# Design review: a minibinder for a dinitrogenase iron-molybdenum cofactor biosynthesis domain-containing protein

The target is a bacterial dinitrogenase iron-molybdenum cofactor biosynthesis domain-containing protein.

Target sequence: MRKEKIAVPTNNPGGLAAERSDHFGHCDTYTVVDIVDGVIARTETANNNGHEEGGCLVPVRKLGELGVEAILVGGIGTRPLQGFAEQGIEVFFAPKALFPDAGSAVDGLLPSKFTVSV

Starting binder: SLEEKKKFIRLVIETVIAGLEEQGNIEAARELRRLKNRSGLSEIVVQRILRAFAEEQGPNPRPFVKVSKIRPLGEAFIKILEEELQ

Predicted structure:
Amino acid sequence: MRKEKIAVPTNNPGGLAAERSDHFGHCDTYTVVDIVDGVIARTETANNNGHEEGGCLVPVRKLGELGVEAILVGGIGTRPLQGFAEQGIEVFFAPKALFPDAGSAVDGLLPSKFTVSV
Amino acid sequence: SLEEKKKFIRLVIETVIAGLEEQGNIEAARELRRLKNRSGLSEIVVQRILRAFAEEQGPNPRPFVKVSKIRPLGEAFIKILEEELQ
């Protein structure tokens, strides 16, 4: 059984139907999605209101405390990218133009039904 | 099926193009878009693109495009598609 926890920066109110945030760290909420064997099993929201002083690393630490394994972003600078790496959080690119809501981003990026021989 | 693989690949290529643009690599994005629009995605090309994707993102590739792999994937996809059109 494969279990994954993925964060998606979203606008209020959060959830799978919520519009993606333009920024990974200046978002209303994080929509946190649990995936089990390639299927969405649970969705939760975590408020990001009151973005704390300390710059781009505050949300990096918050997501680490939530046990998030990956984040789907529409853009990210070098410093927060390294911060996520230090927390063991993978950073995946999912452009908002192709994946406008959290559900479409997660569904479009879930493991495919085929395996690639290497 | 081949059609499912083509759908996946088109989405991955579009994502890589958008990623190159986000990173300021406008010339590479334009070239990859041009090549994508001209490709018929033969089965051989599909297999080559999937292999290149797996090499950057692991033996069981997720459909996610790692931010750190956008540029190497773009370079690999451009090479594969250029060779198809020659």
């Amino acid at each position: 059984m494969r279990k994954e926890k993925i964060a998606v920066p979203t606008n209020n109110p959060g959830g799978l139907a919520a519009e993606r945030s333009d920024h990974f760290g200046h978002c209303d909420t994080y929509t946190v999605v649990d995936i089990v064997d390639g299927v969405i099993a649970r969705t939760e929201t975590a408020n990001n209101n009151g973005h704390e002083e300390g710059g781009c690393l505050v949300p990096v630490r918050k997501l680490g405390e939530l046990g998030v394994e990956a984040i789907l972003v529409g853009g990210i600078g070098t410093r927060p990218l390294q911060g996520f790496a230090e927390q063991g959080i993978e950073v995946f690119f999912a452009p908002k133009a192709l994946f406008p809501d959290a559900g479409s981003a997660v569904d479009g990026l879930l493991p495919s039904k085929f395996t690639v021989s290497v | 099926s081949l059609e499912e693989k083509k759908k996946f690949i088109r989405l991955v290529i579009e994502t890589v193009i958008a990623g190159l643009e986000e990173q300021g690599n406008i010339e590479a994005a334009r070239e990859l878009r041009r090549l994508k629009n001209r490709s018929g995605l033969s089965e051989i090309v599909v297999q080559r693109i999937l292999r290149a994707f797996a090499e950057e993102q692991g033996p069981n590739p997720r459909p996610f495009v790692k931010v750190s792999k956008i540029r190497p994937l773009g370079e690999a996809f451009i090479k594969i598609l250029e060779e198809e059109l020659q």

The structures here are models, and the verdicts of better or worse come from predicted interface scores, not from measured binding.

## N60E

N60E, in the loop before the binder's first strand, left the predicted affinity about level with the starting design, which stayed the running best. Binder Asn60 had no steady contact with the target. Glu60 came only marginally close to target Arg2, while the binder's Pro63 gained a contact with target Phe99. Glutamate and arginine carry opposite charges, but the approach was probably too slight to matter.

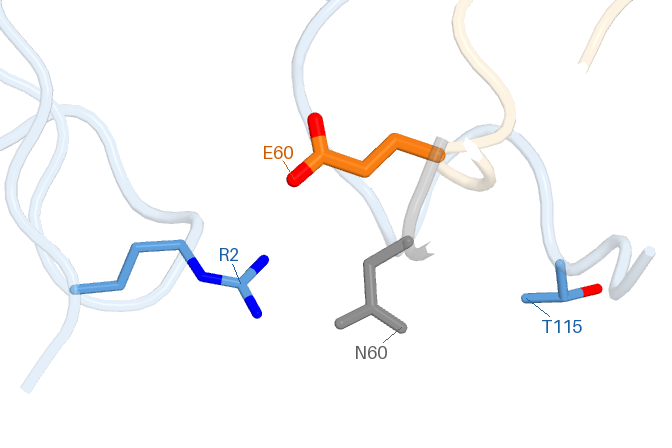
Close-up of N60E, with the old side chain in gray, the new one in orange and target residues Arg2 and Thr115 in blue. Each close-up shows one of several predicted models, with close polar atoms joined by dashes; only those that persist from model to model count as bonds in the text.

## T15V and F64L

T15V, on the binder's first helix, and F64L, on its first strand, were made together, and the pair scored far above the starting design. It became the running best, carrying both substitutions forward. Thr15 had touched target Phe93 and Pro95; Val15 kept both and added Phe99. Phe64 had met target Ile6, Leu72, Phe92 and Leu109. Leu64 gave up Ile6, gained Ala94, Phe99 and Gly108, and formed a backbone-to-backbone hydrogen bond with Gly108. The binder's Pro59 and Pro61 also gained backbone hydrogen bonds, to target Val116 and Ser112. Two compact, greasy side chains plausibly suited this hydrophobic surface, but the design does not show how much each contributed.

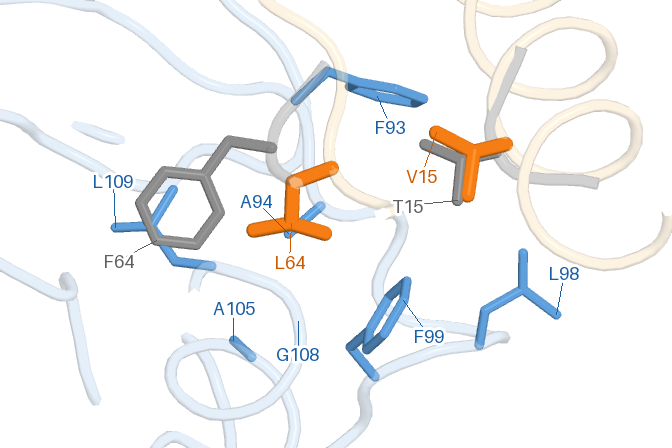
Close-up of T15V and F64L beside target residues Phe93, Ala94, Leu98, Phe99, Ala105, Gly108 and Leu109.

## K5E

K5E, near the start of the binder's first helix, was computed to be neutral, so the running best was unchanged. Lys5 lay against target Phe114, and Glu5 did the same. Reversing the charge probably mattered little because neither side chain had a charged partner on the target.

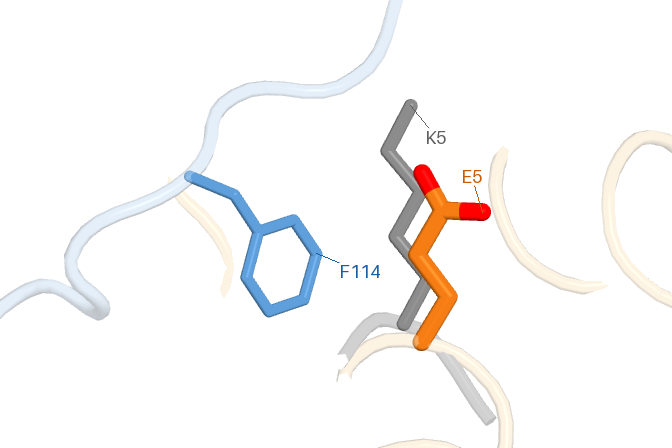
Close-up of K5E beside target Phe114.

## L50I and R62W

L50I, on the binder's third helix, and R62W, in the loop before its first strand, together made a poorer predicted binder than the running best, and neither was kept. Leu50 had rested on target Phe114 and Val116; Ile50 had only a marginal contact with Val116. The side chain of Arg62 had hydrogen-bonded to the backbone of target Leu109, a bond Trp62 lacked, although it touched Glu4 and Leu109. Ala54 lost its contact with Val116, and Pro59 and Pro61 lost backbone pairings with Val116 and Ser112. The weaker contacts may explain the drop, but it cannot be assigned to either substitution.

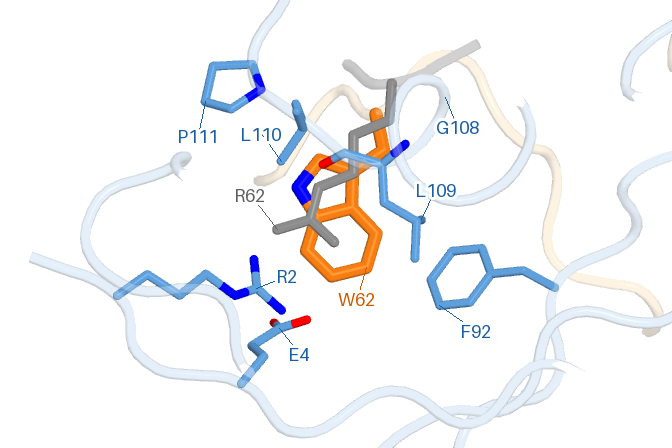
Close-up of R62W beside target residues Arg2, Glu4, Phe92, Gly108, Leu109, Leu110 and Pro111.

## A18L

A18L, on the binder's first helix, scored about the same as the running best and was not carried forward. Ala18 touched target Phe93 and Pro95. Leu18 kept both and reached Leu98, which the binder's Glu14 also came to touch, while Val15 lost its contact with Phe99. The extra greasy contact may have been offset by that loss.

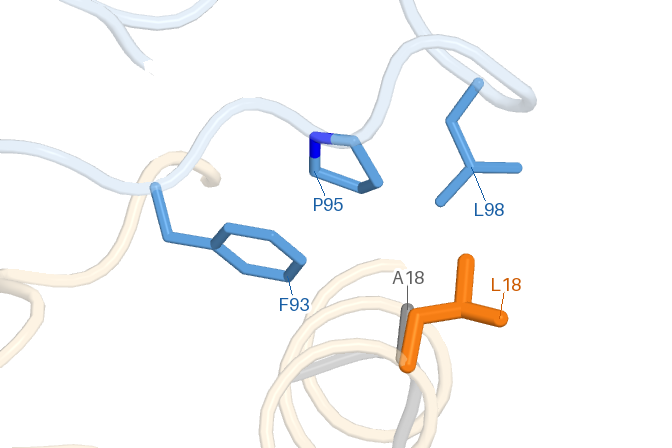
Close-up of A18L beside target residues Phe93, Pro95 and Leu98.

## A18W and K66I

A18W, on the first helix, and K66I, on the first strand, were tested together and were computed to be unfavorable; the running best stood. Trp18 kept Ala18's contacts with target Phe93 and Pro95 and added Ala97. Lys66 had formed a salt bridge with target Glu90 and lain against Phe92, whereas Ile66 had no steady contact. Nearby changes were mixed, with Glu22 losing Gly75 and Asn60 gaining a hydrogen bond to the backbone of Ser112. Leaving Glu90 without a polar partner is a plausible cost, though the pairing leaves the share of each substitution unknown.

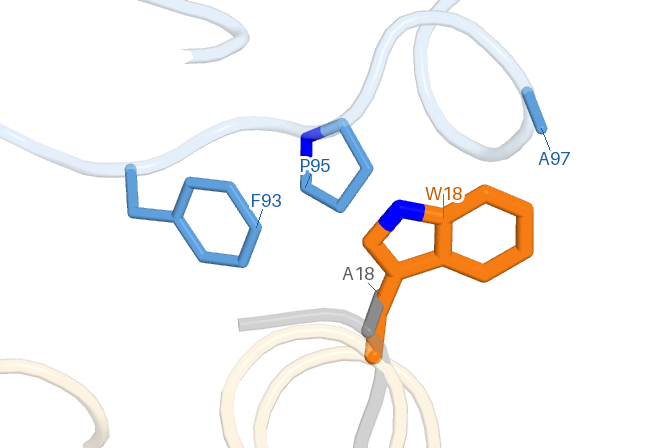
Close-up of A18W beside target residues Phe93, Pro95 and Ala97.

## A18I and L64W

A18I, on the first helix, and L64W, on the first strand, combined into a design whose predicted affinity was lower than that of the running best, so neither was adopted. Ile18 kept target Phe93 and Pro95 and added Leu98. Trp64 lost Leu64's contacts with Ala94, Phe99 and Gly108, along with the backbone pairing to Gly108. It turned up instead against Ile6, Ile35, Val106 and Leu110, with a side-chain hydrogen bond to the backbone of Val106, and the whole binder shifted on the target. Tryptophan may be too large for the space leucine filled, but A18I was present too, so this remains unproven.

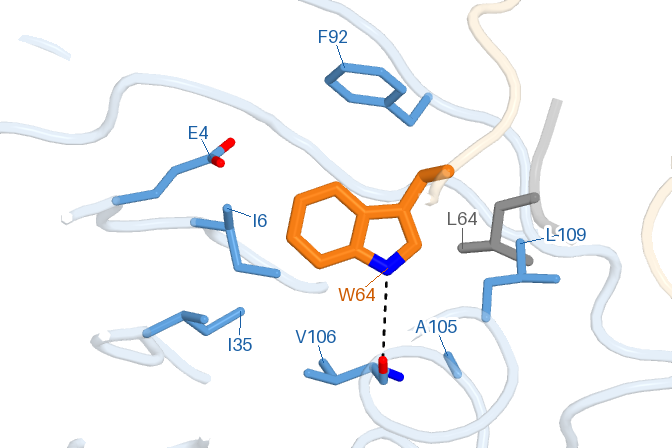
Close-up of L64W beside target residues Glu4, Ile6, Ile35, Phe92, Ala105, Val106 and Leu109.

## K5Y

K5Y, at the first-helix position already tried as glutamate, made no real difference to the predicted affinity, and the running best was retained. Tyr5 lay against target Phe114, as Lys5 had. Elsewhere, the binder's Leu11 lost Phe99 and Leu50 lost Phe114. With lysine, glutamate and tyrosine scoring alike, this position seems undemanding, perhaps because its one contact is hydrophobic and each side chain can supply it.

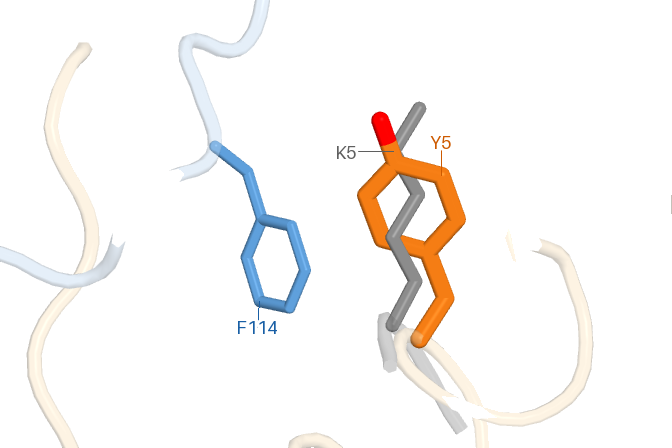
Close-up of K5Y beside target Phe114.

## V15F

V15F, on the face of the first helix turned toward the target, scored far below the running best and was rejected. Val15 had touched target Phe93, Pro95 and Phe99. Phe15 kept only Phe99, picked up Leu98, and lost the other two. The binder's Leu11 also lost Phe99, and Arg62 ended up near target Arg2, a like charge. The larger aromatic ring probably did not fit where valine had.

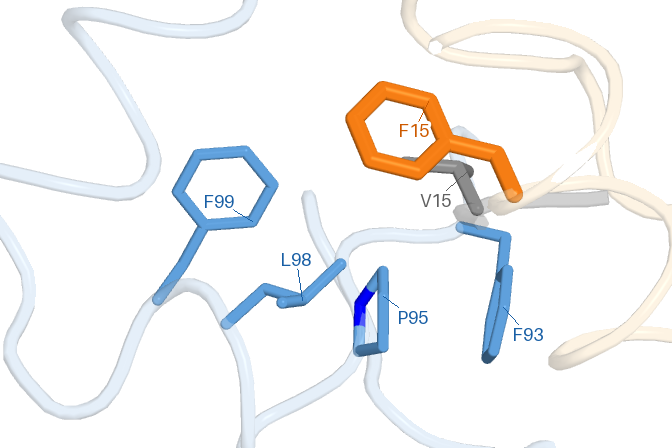
Close-up of V15F beside target residues Phe93, Pro95, Leu98 and Phe99.

## K66N

K66N, on the first strand, was level with the running best in predicted affinity and was not carried forward. Lys66 made a salt bridge with target Glu90 and touched Phe92. Asn66 replaced the salt bridge with a hydrogen bond to Glu90 and kept Phe92, while Val15 lost Phe93. A neutral polar group may be enough to satisfy Glu90 here.

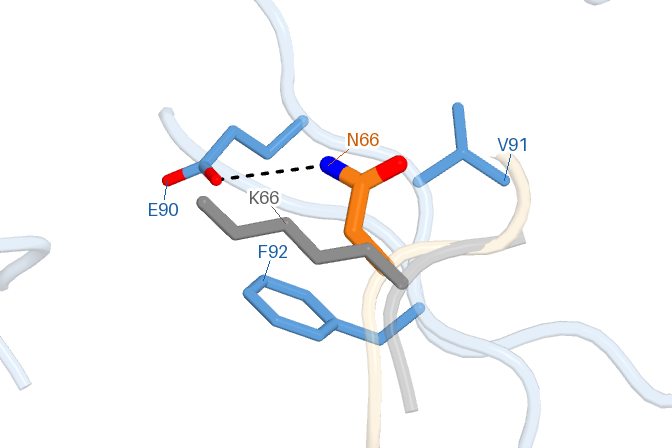
Close-up of K66N beside target residues Glu90, Val91 and Phe92.

## L64E

L64E, on the first strand, was a poorer predicted binder than the running best, which kept its leucine. Glu64 still touched target Phe92, Ala94, Gly108 and Leu109, but lost Leu72, Phe99 and the backbone pairing with Gly108. The binder's Pro61 also lost its hydrogen bonds to Ser112. A negative charge among mostly hydrophobic target residues is the likely problem.

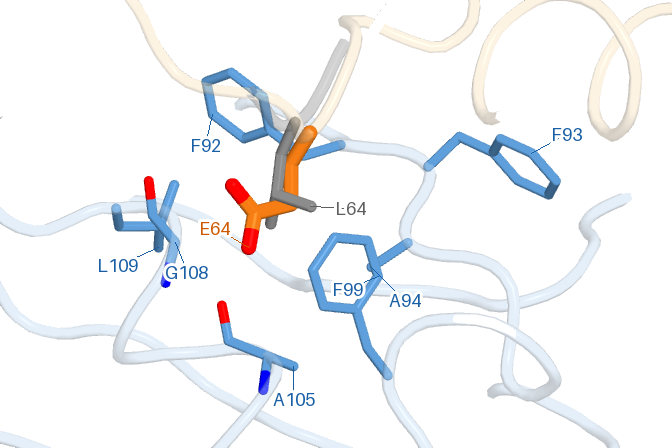
Close-up of L64E beside target residues Phe92, Phe93, Ala94, Phe99, Ala105, Gly108 and Leu109.

## V12T

V12T, on the first helix, was computed to be neither favorable nor unfavorable, and the running best did not change. Neither Val12 nor Thr12 had a steady contact with the target, which fits the flat result.

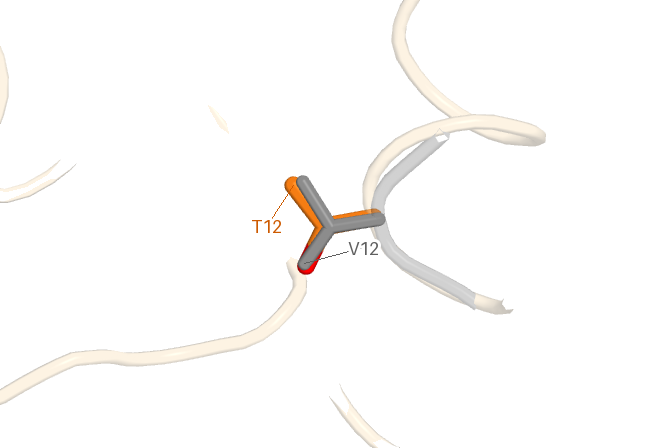
Close-up of V12T, where no target residue is near enough to be drawn.

## P61L

P61L, in the loop leading to the first strand, matched the running best without improving on it, so Pro61 stayed. Both residues paired through the backbone with target Ser112 and touched Val116. Leu61 lost a second hydrogen bond to Ser112 and the contact with Phe114, and Pro59 lost its pairing with Val116; Phe8 gained Ser112. The contacts alone do not explain why these losses cost so little.

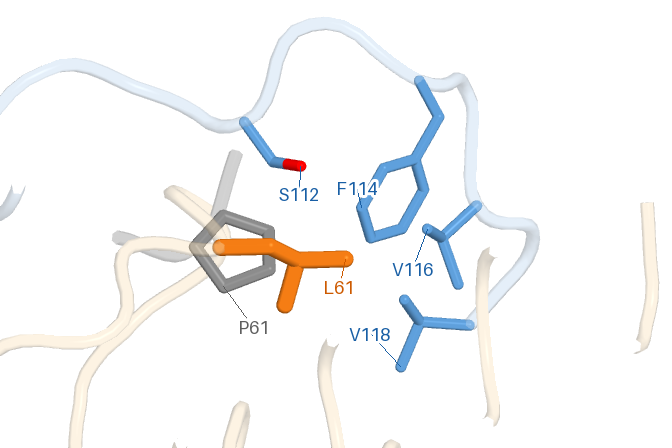
Close-up of P61L beside target residues Ser112, Phe114, Val116 and Val118.

## L50Y

L50Y, on the third helix, gave a lower predicted affinity than the running best and was dropped. Leu50 had rested on target Phe114 and Val116. Tyr50 kept Val116 and gained a side-chain hydrogen bond to the backbone of Phe114. Around it, Ala54 and Pro59 lost their links to Val116, and Pro61 lost Phe114. The bulkier side chain may have disturbed its neighbors by more than the new bond repaid.

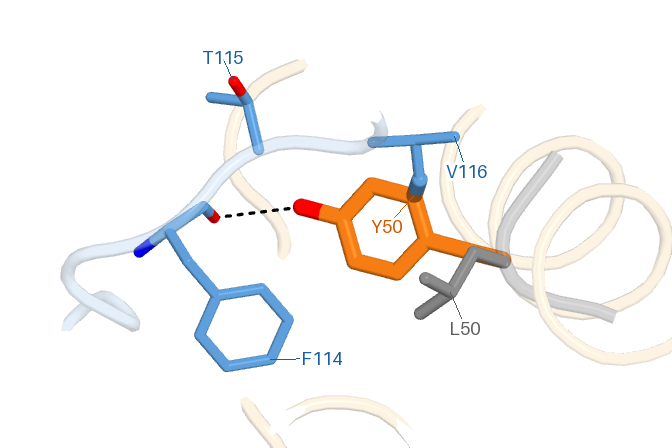
Close-up of L50Y beside target residues Phe114, Thr115 and Val116.

## N60E on the current running best

N60E, tried earlier on the starting design, was now made alongside Val15 and Leu64, and it scored above the running best and replaced it. Asn60 had hydrogen-bonded to target Thr115. Glu60 instead formed a salt bridge with Arg2 and touched Pro111, at the cost of Pro59's backbone pairing with Val116. The opposite charges now met properly, which may be why the same substitution helped here and not before.

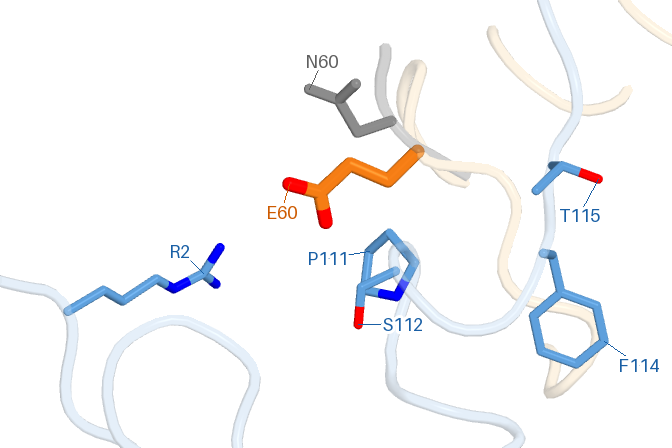
Close-up of N60E in the later background, beside target residues Arg2, Pro111, Ser112, Phe114 and Thr115.

## P63A

P63A, in the loop just before the first strand, was a better predicted binder than the design carrying Glu60, and became the running best. Pro63 had touched target Phe99, Gly108 and Phe114. Ala63 kept only Phe114 but formed a backbone-to-backbone hydrogen bond with Gly108, and Arg62 gained Pro111. Proline's ring restricts backbone hydrogen bonding, so removing it plausibly allowed the new pairing.

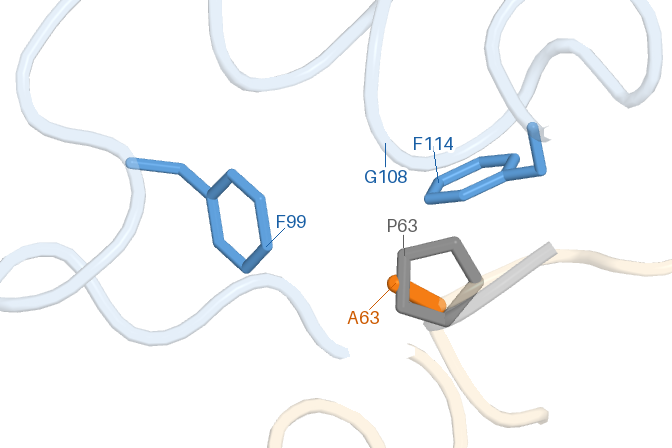
Close-up of P63A beside target residues Phe99, Gly108 and Phe114.

## The overall best design

The last running best was the best overall, with a predicted affinity far higher than the starting design's. It carried T15V, F64L, N60E and P63A.

Final binder: SLEEKKKFIRLVIEVVIAGLEEQGNIEAARELRRLKNRSGLSEIVVQRILRAFAEEQGPEPRALVKVSKIRPLGEAFIKILEEELQ

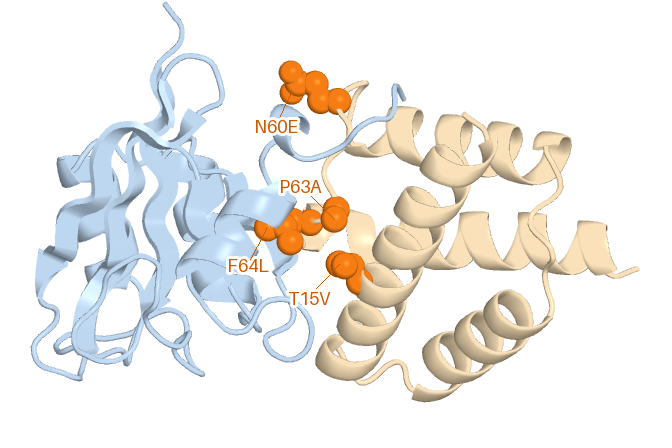
The whole final complex, with the target in pale blue, the binder in pale orange and the side chains that differ from the start as orange spheres.

## What this target wants from a binder

The predictions favor a compact, greasy core. At binder position 15, facing target Phe93, Pro95 and Phe99, valine suited the site and phenylalanine was far too costly. At position 64, near Leu72, Phe92, Phe99 and Leu109, leucine was favored and glutamate was not; tryptophan fared poorly only in a pair. Leucine also looked best at position 50, where tyrosine lost ground alone and isoleucine did so beside R62W.

Around that core, polarity should match the target. Position 66 accepted lysine or asparagine facing Glu90, while isoleucine appeared only in a losing pair. Glutamate at 60 helped only in the later background, and its salt bridge with Arg2 was absent from the final model, where it touched Pro111, so its benefit may not rest on charge alone. Alanine at 63 was favored over proline, in keeping with a backbone pairing to Gly108.

Positions 5, 12 and 61 tolerated the changes tried, as did 18 when alanine became leucine, so they offer little obvious gain. Val65 and Val67 paired with the backbones of Phe93 and Val91 in the final model but were never varied; leaving them alone is a cautious choice, not a tested one. The clearest things to avoid are a bulky ring at 15 and a charge at 64.